Interviewer: The target is an XRE family transcriptional regulator from Methanomicrobiales, or possibly one domain of it, and the binder is a nanobody of 115 residues.

Target sequence: MPRKNKAIVRRLMKKGFDARMSKHIKLVFMYNGCDTGIRTWVSHGTKEISDRLLSRMAEQLNLSRQQFLDLIDCRLDEAGLVAVYKEMHLL

Starting nanobody: QVQLQESGGGLVQPGGSLRLSCAASGSLSSIWFMGWYRQPPGKQREWVATIFRNGGIAYADSVKGRFAISRDNAKNTVYLQMNDLKPEDTAVYYCNALDARGESWGQGTQVTVSS

Backbone model:
């Protein structure tokens, strides 16, 4: 399901991601005030993100495509994301 | 949701300058980033410039060195200074903001660069 870049940015920023300036909008997951190294990016454009780009973002965030969709559709909250990352030993 | 009002558009000759303004309905400190987009005739809306809450700035390659984005927190206003304007810069220019409540757009202001 396509989704607009800014909606994805907003959803991730509400779930512990920090946005950083670059040619793209960089999104970095922060945990206990620290940069986790778990990051992705979107362009500044207004188009809906393609399924290919959604899969790339999921991969960059160490998530399955379905887990990433659950995250941006608010079926997976920040606490749930932290639990996933702890199980993977990334946190 | 923040309300945005653009002004400053108009007709200008090639090589000329314009300054666009975007007034926000609330404090800029609550807005994560603001920016400018434009829609040329018959084309899709395209990104121009963004200013982040912490002061970081990014530009599209097509406007680097000619356009400058800035803000005045006391006036809750973001500006786009457009210098060395070219016919290709002809477009409706839109102000855009993103905060926790969502994305907001202004109504647009027409910029026409014509010889």
């Amino acid at each position: 399901m396509p989704r607009k870049n800014k909606a994805i940015v907003r959803r991730l920023m509400k779930k512990g991601f920090d946005a950083r300036m670059s040619k793209h909008i960089k999104l970095v997951f922060m945990y206990n005030g620290c940069d986790t190294g778990i990051r992705t990016w979107v362009s500044h454009g207004t188009k809906e993100i393609s399924d290919r780009l959604l899969s790339r973002m999921a991969e960059q965030l160490n998530l399955s495509r379905q887990q990433f969709l659950d995250l941006i559709d608010c079926r997976l909250d920040e606490a749930g994301l932290v639990a996933v990352y702890k199980e993977m030993h990334l946190l | 949701q923040v309300q945005l009002q653009e002004s400053g558009g108009g007709l200008v000759q090639p090589g000329g300058s314009l300054r666009l303004s975007c007034a926000a309905s609330g404090s800029l400190s609550s807005i994560w980033f603001m920016g400018w987009y434009r829609q040329p005739p018959g084309k899709q809306r395209e990104w121009v410039a963004t200013i982040f809450r912490n002061g970081g700035i990014a530009y599209a390659d097509s406007v680097k060195g000619r356009f400058a984005i800035s803000r005045d927190n006391a006036k809750n206003t973001v500006y786009l200074q457009m210098n060395d304007l070219k016919p290709e810069d002809t477009a409706v220019y839109y102000c855009n903001a993103l905060d926790a409540r969502g994305e907001s757009w202004g109504q647009g202001t027409q910029v026409t660069v014509s010889s």

Where on the target is the site?

Designer: It spans helix residues K6, V9, R10, M13 and K14, strand residues A19, R20, M21 and I25, and loop residues S22, K23, H44, T46 and K47, mixing positive charges with hydrophobic patches. Numbering runs sequentially along each chain, without an antibody scheme. Every structure and outcome we discuss is a computed prediction, and none comes from an assay.

Interviewer: Start with N96I, in the nanobody's CDR3. The asparagine hydrogen-bonds to the target's K6.

Designer: That variant ranks far worse than the starting design, and no reliable binding pose emerges. Isoleucine's side chain cannot accept a hydrogen bond, so the lysine probably loses a polar partner it needs.

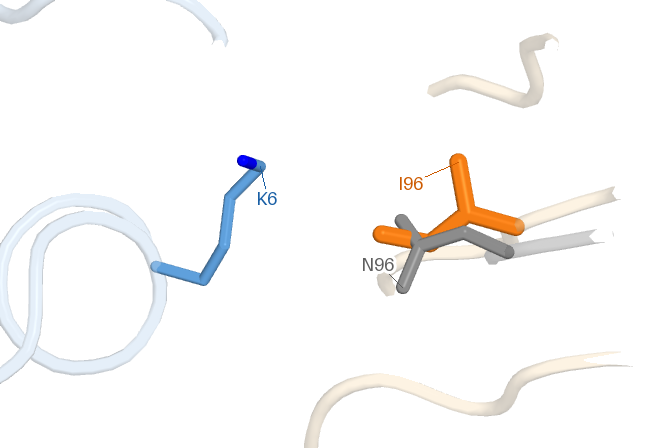
The N96I swap beside target K6, with the old side chain in gray, the new one in orange and target residues in blue. The close-ups each come from a single predicted structure, whose polar contacts are dashed; the text follows the consensus of the predictions, so the two can differ.

Interviewer: What about L98V? This CDR3 leucine rests against target K6 and V9.

Designer: It is predicted to weaken binding greatly, leaving the nanobody's placement uncertain. Valine is still hydrophobic, but it is shorter and branches closer to the backbone, so it may not reach the helix.

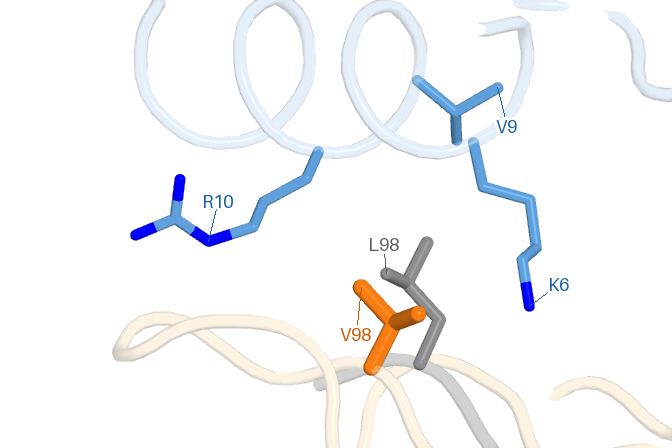
The L98V swap with target K6, V9 and R10.

Interviewer: R101S changes a CDR3 arginine that only grazes the target's R10.

Designer: The ranking hardly moves. Serine grazes R10 too, which suggests this side chain contributes little. The starting design remains the current lead.

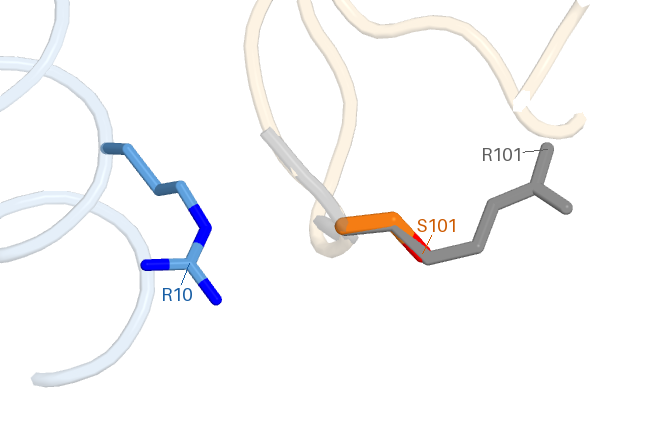
The R101S swap near target R10.

Interviewer: Next door is A100W. The alanine's backbone hydrogen-bonds to target R10.

Designer: It ranks about level. Tryptophan keeps the backbone bond and adds no contact, so its large ring apparently finds nothing useful to lie against.

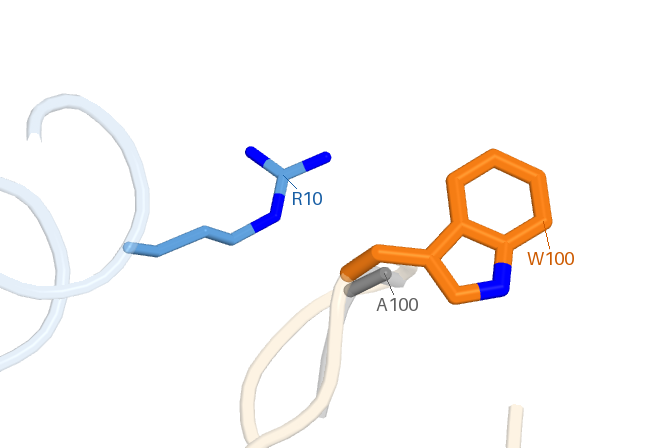
The A100W swap with target R10.

Interviewer: How about D99W with E103W, both in CDR3? D99 brushes target R10, while E103 lies against K6 and forms a salt bridge with it.

Designer: Together they rank far worse, without a dependable pose. Losing the salt bridge is a plausible cause, but two bulky rings also replace two negative charges near a positive helix. I can't separate those effects.

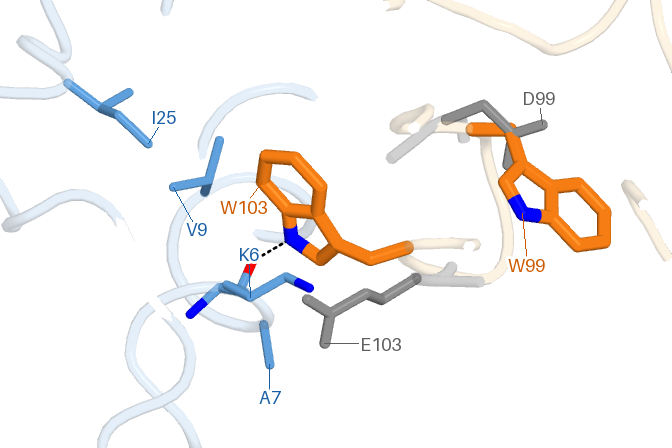
The E103W and D99W swaps with target K6, A7, V9 and I25.

Interviewer: A100I returns to the alanine whose backbone bonds to R10.

Designer: Predicted binding is essentially unchanged. Isoleucine preserves that bond and also reaches target K14, but the added contact brings no clear benefit.

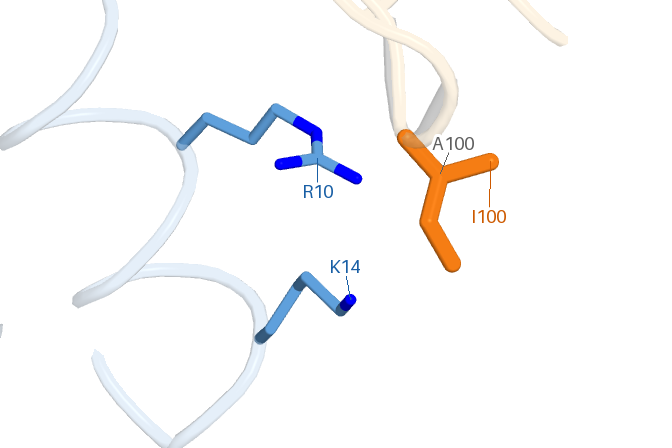
The A100I swap with target R10 and K14.

Interviewer: And A100N, putting a polar side chain on that same bonding backbone?

Designer: It ranks about the same as well. The bond to R10 persists, and since it comes from the main chain, that probably explains why such different side chains are tolerated.

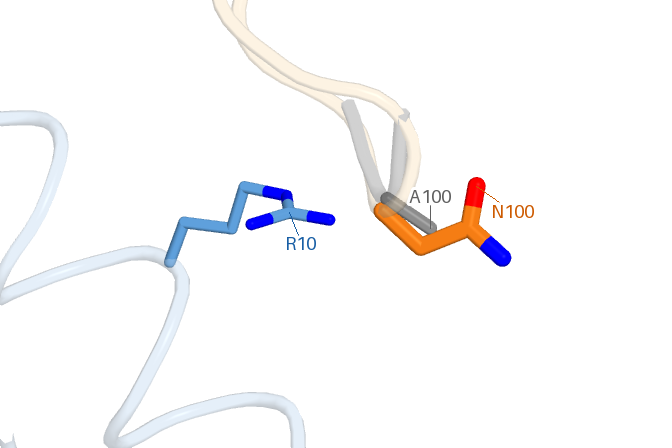
The A100N swap with target R10.

Interviewer: L98E puts an acid in place of the leucine that meets target K6 and V9.

Designer: The variant ranks far worse, and the model finds no convincing pose. An acid near lysine might look attractive, but this spot is formed by valine and, probably, the lysine's hydrocarbon stem. Taken with L98V, it suggests a need for both hydrophobicity and leucine's reach.

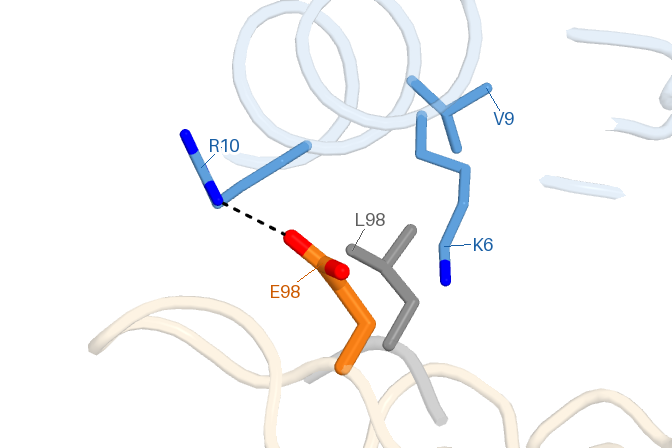
The L98E swap with target K6, V9 and R10.

Interviewer: What does D99F do alone? The aspartate has only that glancing contact with R10.

Designer: It is predicted to weaken binding, and the pose becomes uncertain. So slight a contact doesn't explain that. Aspartate may support the loop's shape or complement the target's charge, and its loss could have contributed to the double tryptophan result.

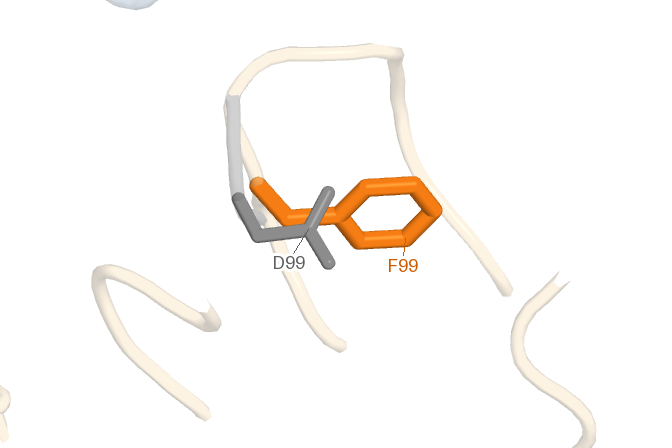
The D99F swap, with no target residue close enough to be drawn.

Interviewer: Over in CDR2, I57V shortens an isoleucine that just skims target M21.

Designer: There is no real difference in rank. Valine makes no steady contact with the target, so that light touch seems dispensable. The starting design is still the current lead.

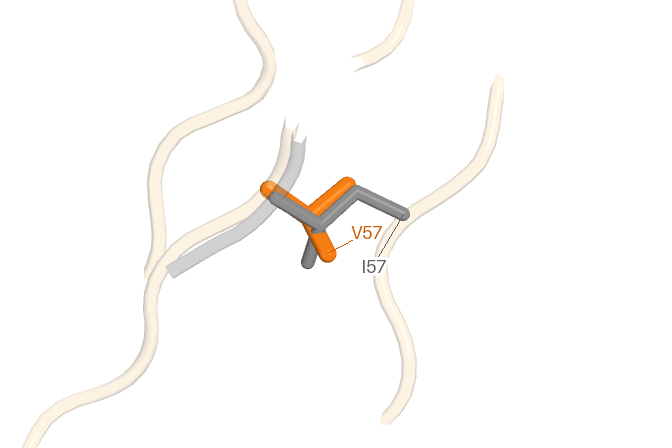
The I57V swap, with no target residue near enough to show.

Interviewer: Also in CDR2 is F52L. The phenylalanine sits against target M21 and H44.

Designer: This one ranks far better and becomes the current lead. Leucine keeps M21 and trades H44 for R20. The nanobody's A58 now meets M21 too, while its T50 stops packing against H44. My inference is that a smaller, nonplanar hydrophobic side chain lets CDR2 settle more snugly along the target's strand.

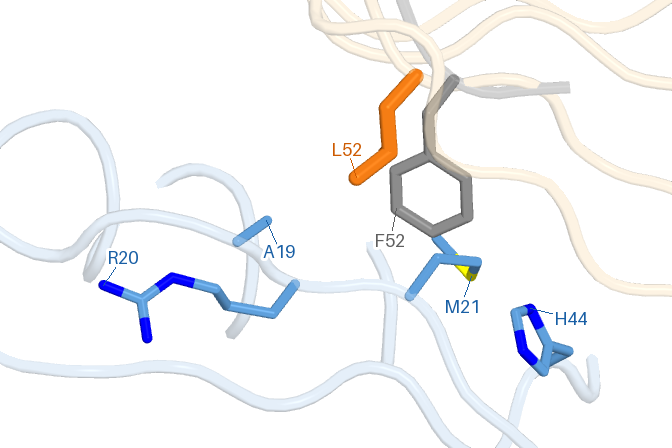
The F52L swap with target A19, R20, M21 and H44.

Interviewer: From there, take L52V with D99E. The new leucine contacts R20 and M21, and D99 still brushes R10.

Designer: The pair ranks worse than the current lead. Valine holds M21 but loses R20, while glutamate brushes R10 much as aspartate does. Valine may be too short for a space that leucine fills, though D99E could share the responsibility.

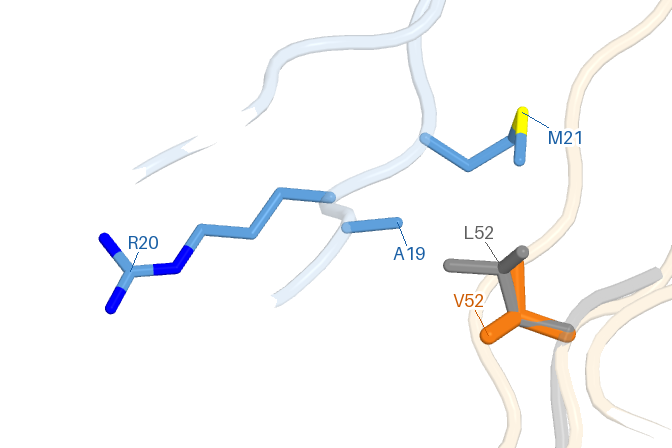
The L52V swap with target A19, R20 and M21.

Interviewer: R101D reverses the charge on the nanobody residue grazing target R10.

Designer: The prediction stays about where it is. Aspartate also just grazes R10, with no salt bridge. Positive, neutral and negative residues all fare similarly here, presumably because the position lies at the edge of the interface.

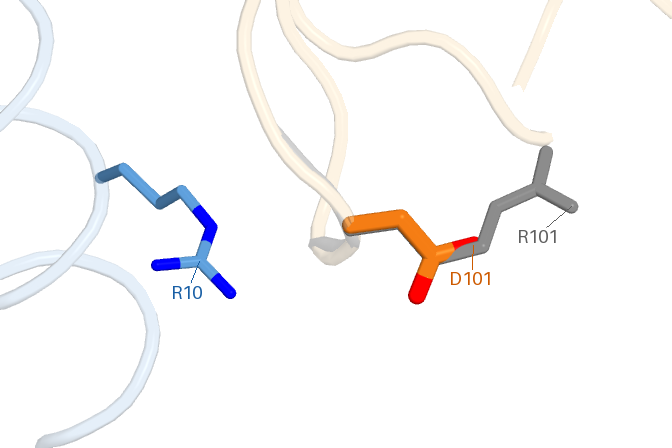
The R101D swap near target R10.

Interviewer: Now W32I with E103Q. The CDR1 tryptophan lies against target R10 and M13, and E103 has its salt bridge to K6.

Designer: These are predicted to weaken binding sharply, and no trustworthy pose remains. Isoleucine offers less surface than tryptophan, and glutamine keeps glutamate's shape without its charge. Either loss could be responsible, or both.

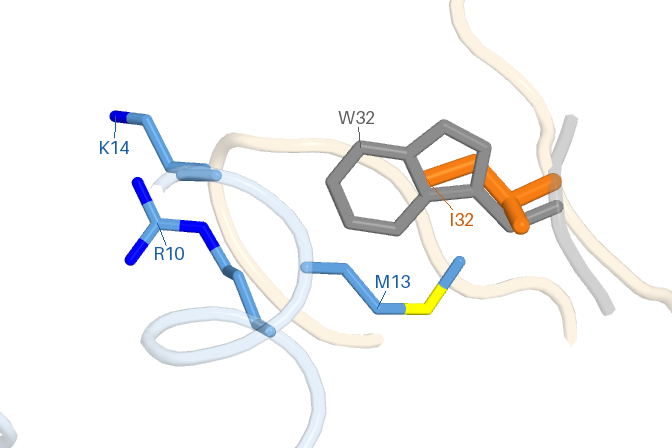
The W32I swap with target R10, M13 and K14, the variant laid onto the earlier design's pose.

Interviewer: What about G56E with A100P? The CDR2 glycine scarcely reaches target M21, and A100 has its backbone bond to R10.

Designer: That combination ranks better, so both swaps join F52L in the current lead. Glutamate lies against M21 and hydrogen-bonds to its backbone, while proline retains the bond to R10. The new contacts make E56 a tempting explanation, but proline may help by stiffening CDR3, and neither swap appears alone.

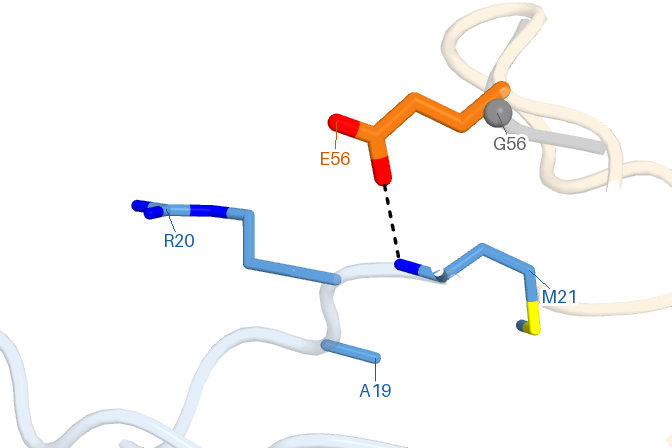
The G56E swap with target A19, R20 and M21.

Interviewer: Then F33L, in CDR1. In the current lead, that phenylalanine touches target V9, M13, A19, M21 and I25.

Designer: It is predicted to strengthen binding and is carried into the current lead. Leucine gives up those contacts and rests against K6 instead, while the nanobody's T50 regains its packing and hydrogen bond with target H44. Perhaps the smaller side chain lets neighboring parts of the interface seat better. Touching more residues need not mean fitting better.

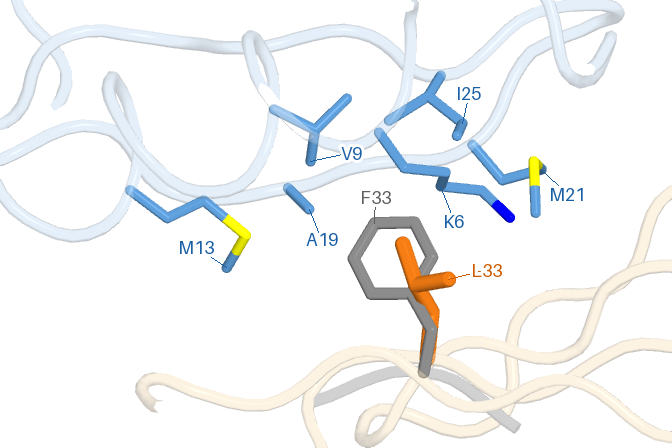
The F33L swap with target K6, V9, M13, A19, M21 and I25.

Interviewer: And W32S with P100G? The tryptophan covers target R10 and M13, and the proline's backbone bonds to R10.

Designer: That variant ranks worse, so the current lead stands. Serine touches M13 but not R10, and glycine's backbone bonds to K14 instead. Both positions therefore let go of R10. The missing ring, a more flexible loop, or both could account for the drop.

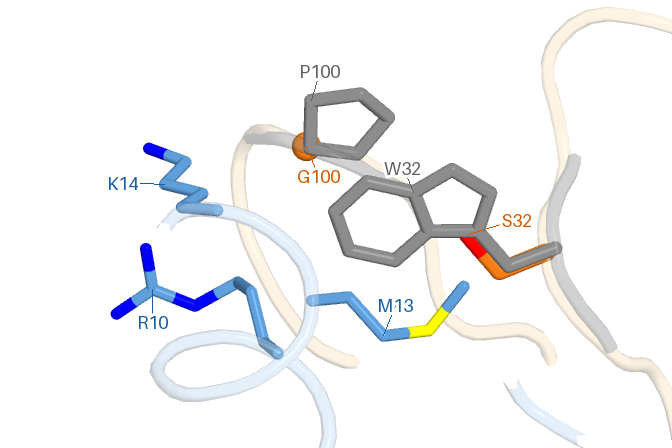
The W32S and P100G swaps with target R10, M13 and K14.

Interviewer: Which design comes out best overall?

Designer: The one carrying F33L, F52L, G56E and A100P. It ranks far better than the start and has a confidently predicted interface, though whether it really binds is unknown.

Its sequence is: QVQLQESGGGLVQPGGSLRLSCAASGSLSSIWLMGWYRQPPGKQREWVATILRNGEIAYADSVKGRFAISRDNAKNTVYLQMNDLKPEDTAVYYCNALDPRGESWGQGTQVTVSS

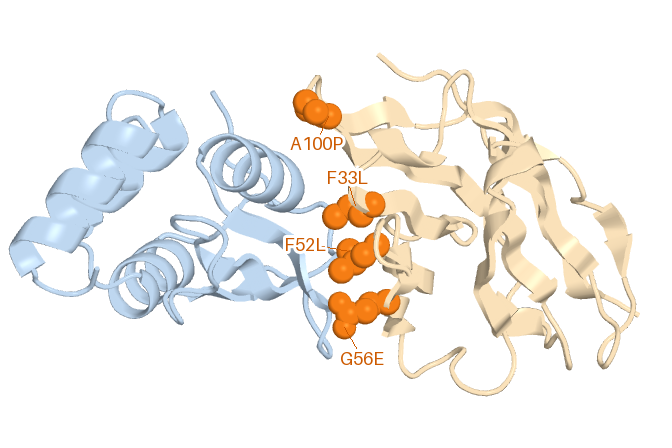
The whole final complex, with the target in pale blue, the binder in pale orange and side chains that differ from the start as orange spheres.

Interviewer: So what does this target want from a binder?

Designer: The predictions favor surrounding the target's K6 with both polar and hydrophobic partners: hydrogen bonds from the nanobody's N96 and Y37, a salt bridge from E103, and leucines at 33 and 98. L98 also meets target V9 and R10. A broad aromatic at 32 covers R10 and M13, although the evidence for W32 and E103 comes only from paired swaps.

Along the target's A19, R20 and M21, they favor leucine at nanobody position 52, with T50, E56 and A58 gathered around M21. The nanobody's Y37, W47, T50 and W105 hold the loop at target H44 and T46, though no variant changes them. Position 100 supplies a backbone bond to R10 and accepts varied side chains, with proline favored in combination with E56. Positions 57 and 101 seem to matter little.

The predictions argue against replacing the polar group at 96 with a hydrophobic one, shortening or charging L98, and putting an aromatic at 99. More tentatively, they argue against shrinking W32, removing the charge at 103, or using valine at 52. At 33 and 52, they favor the fit of leucine over the bulk of phenylalanine.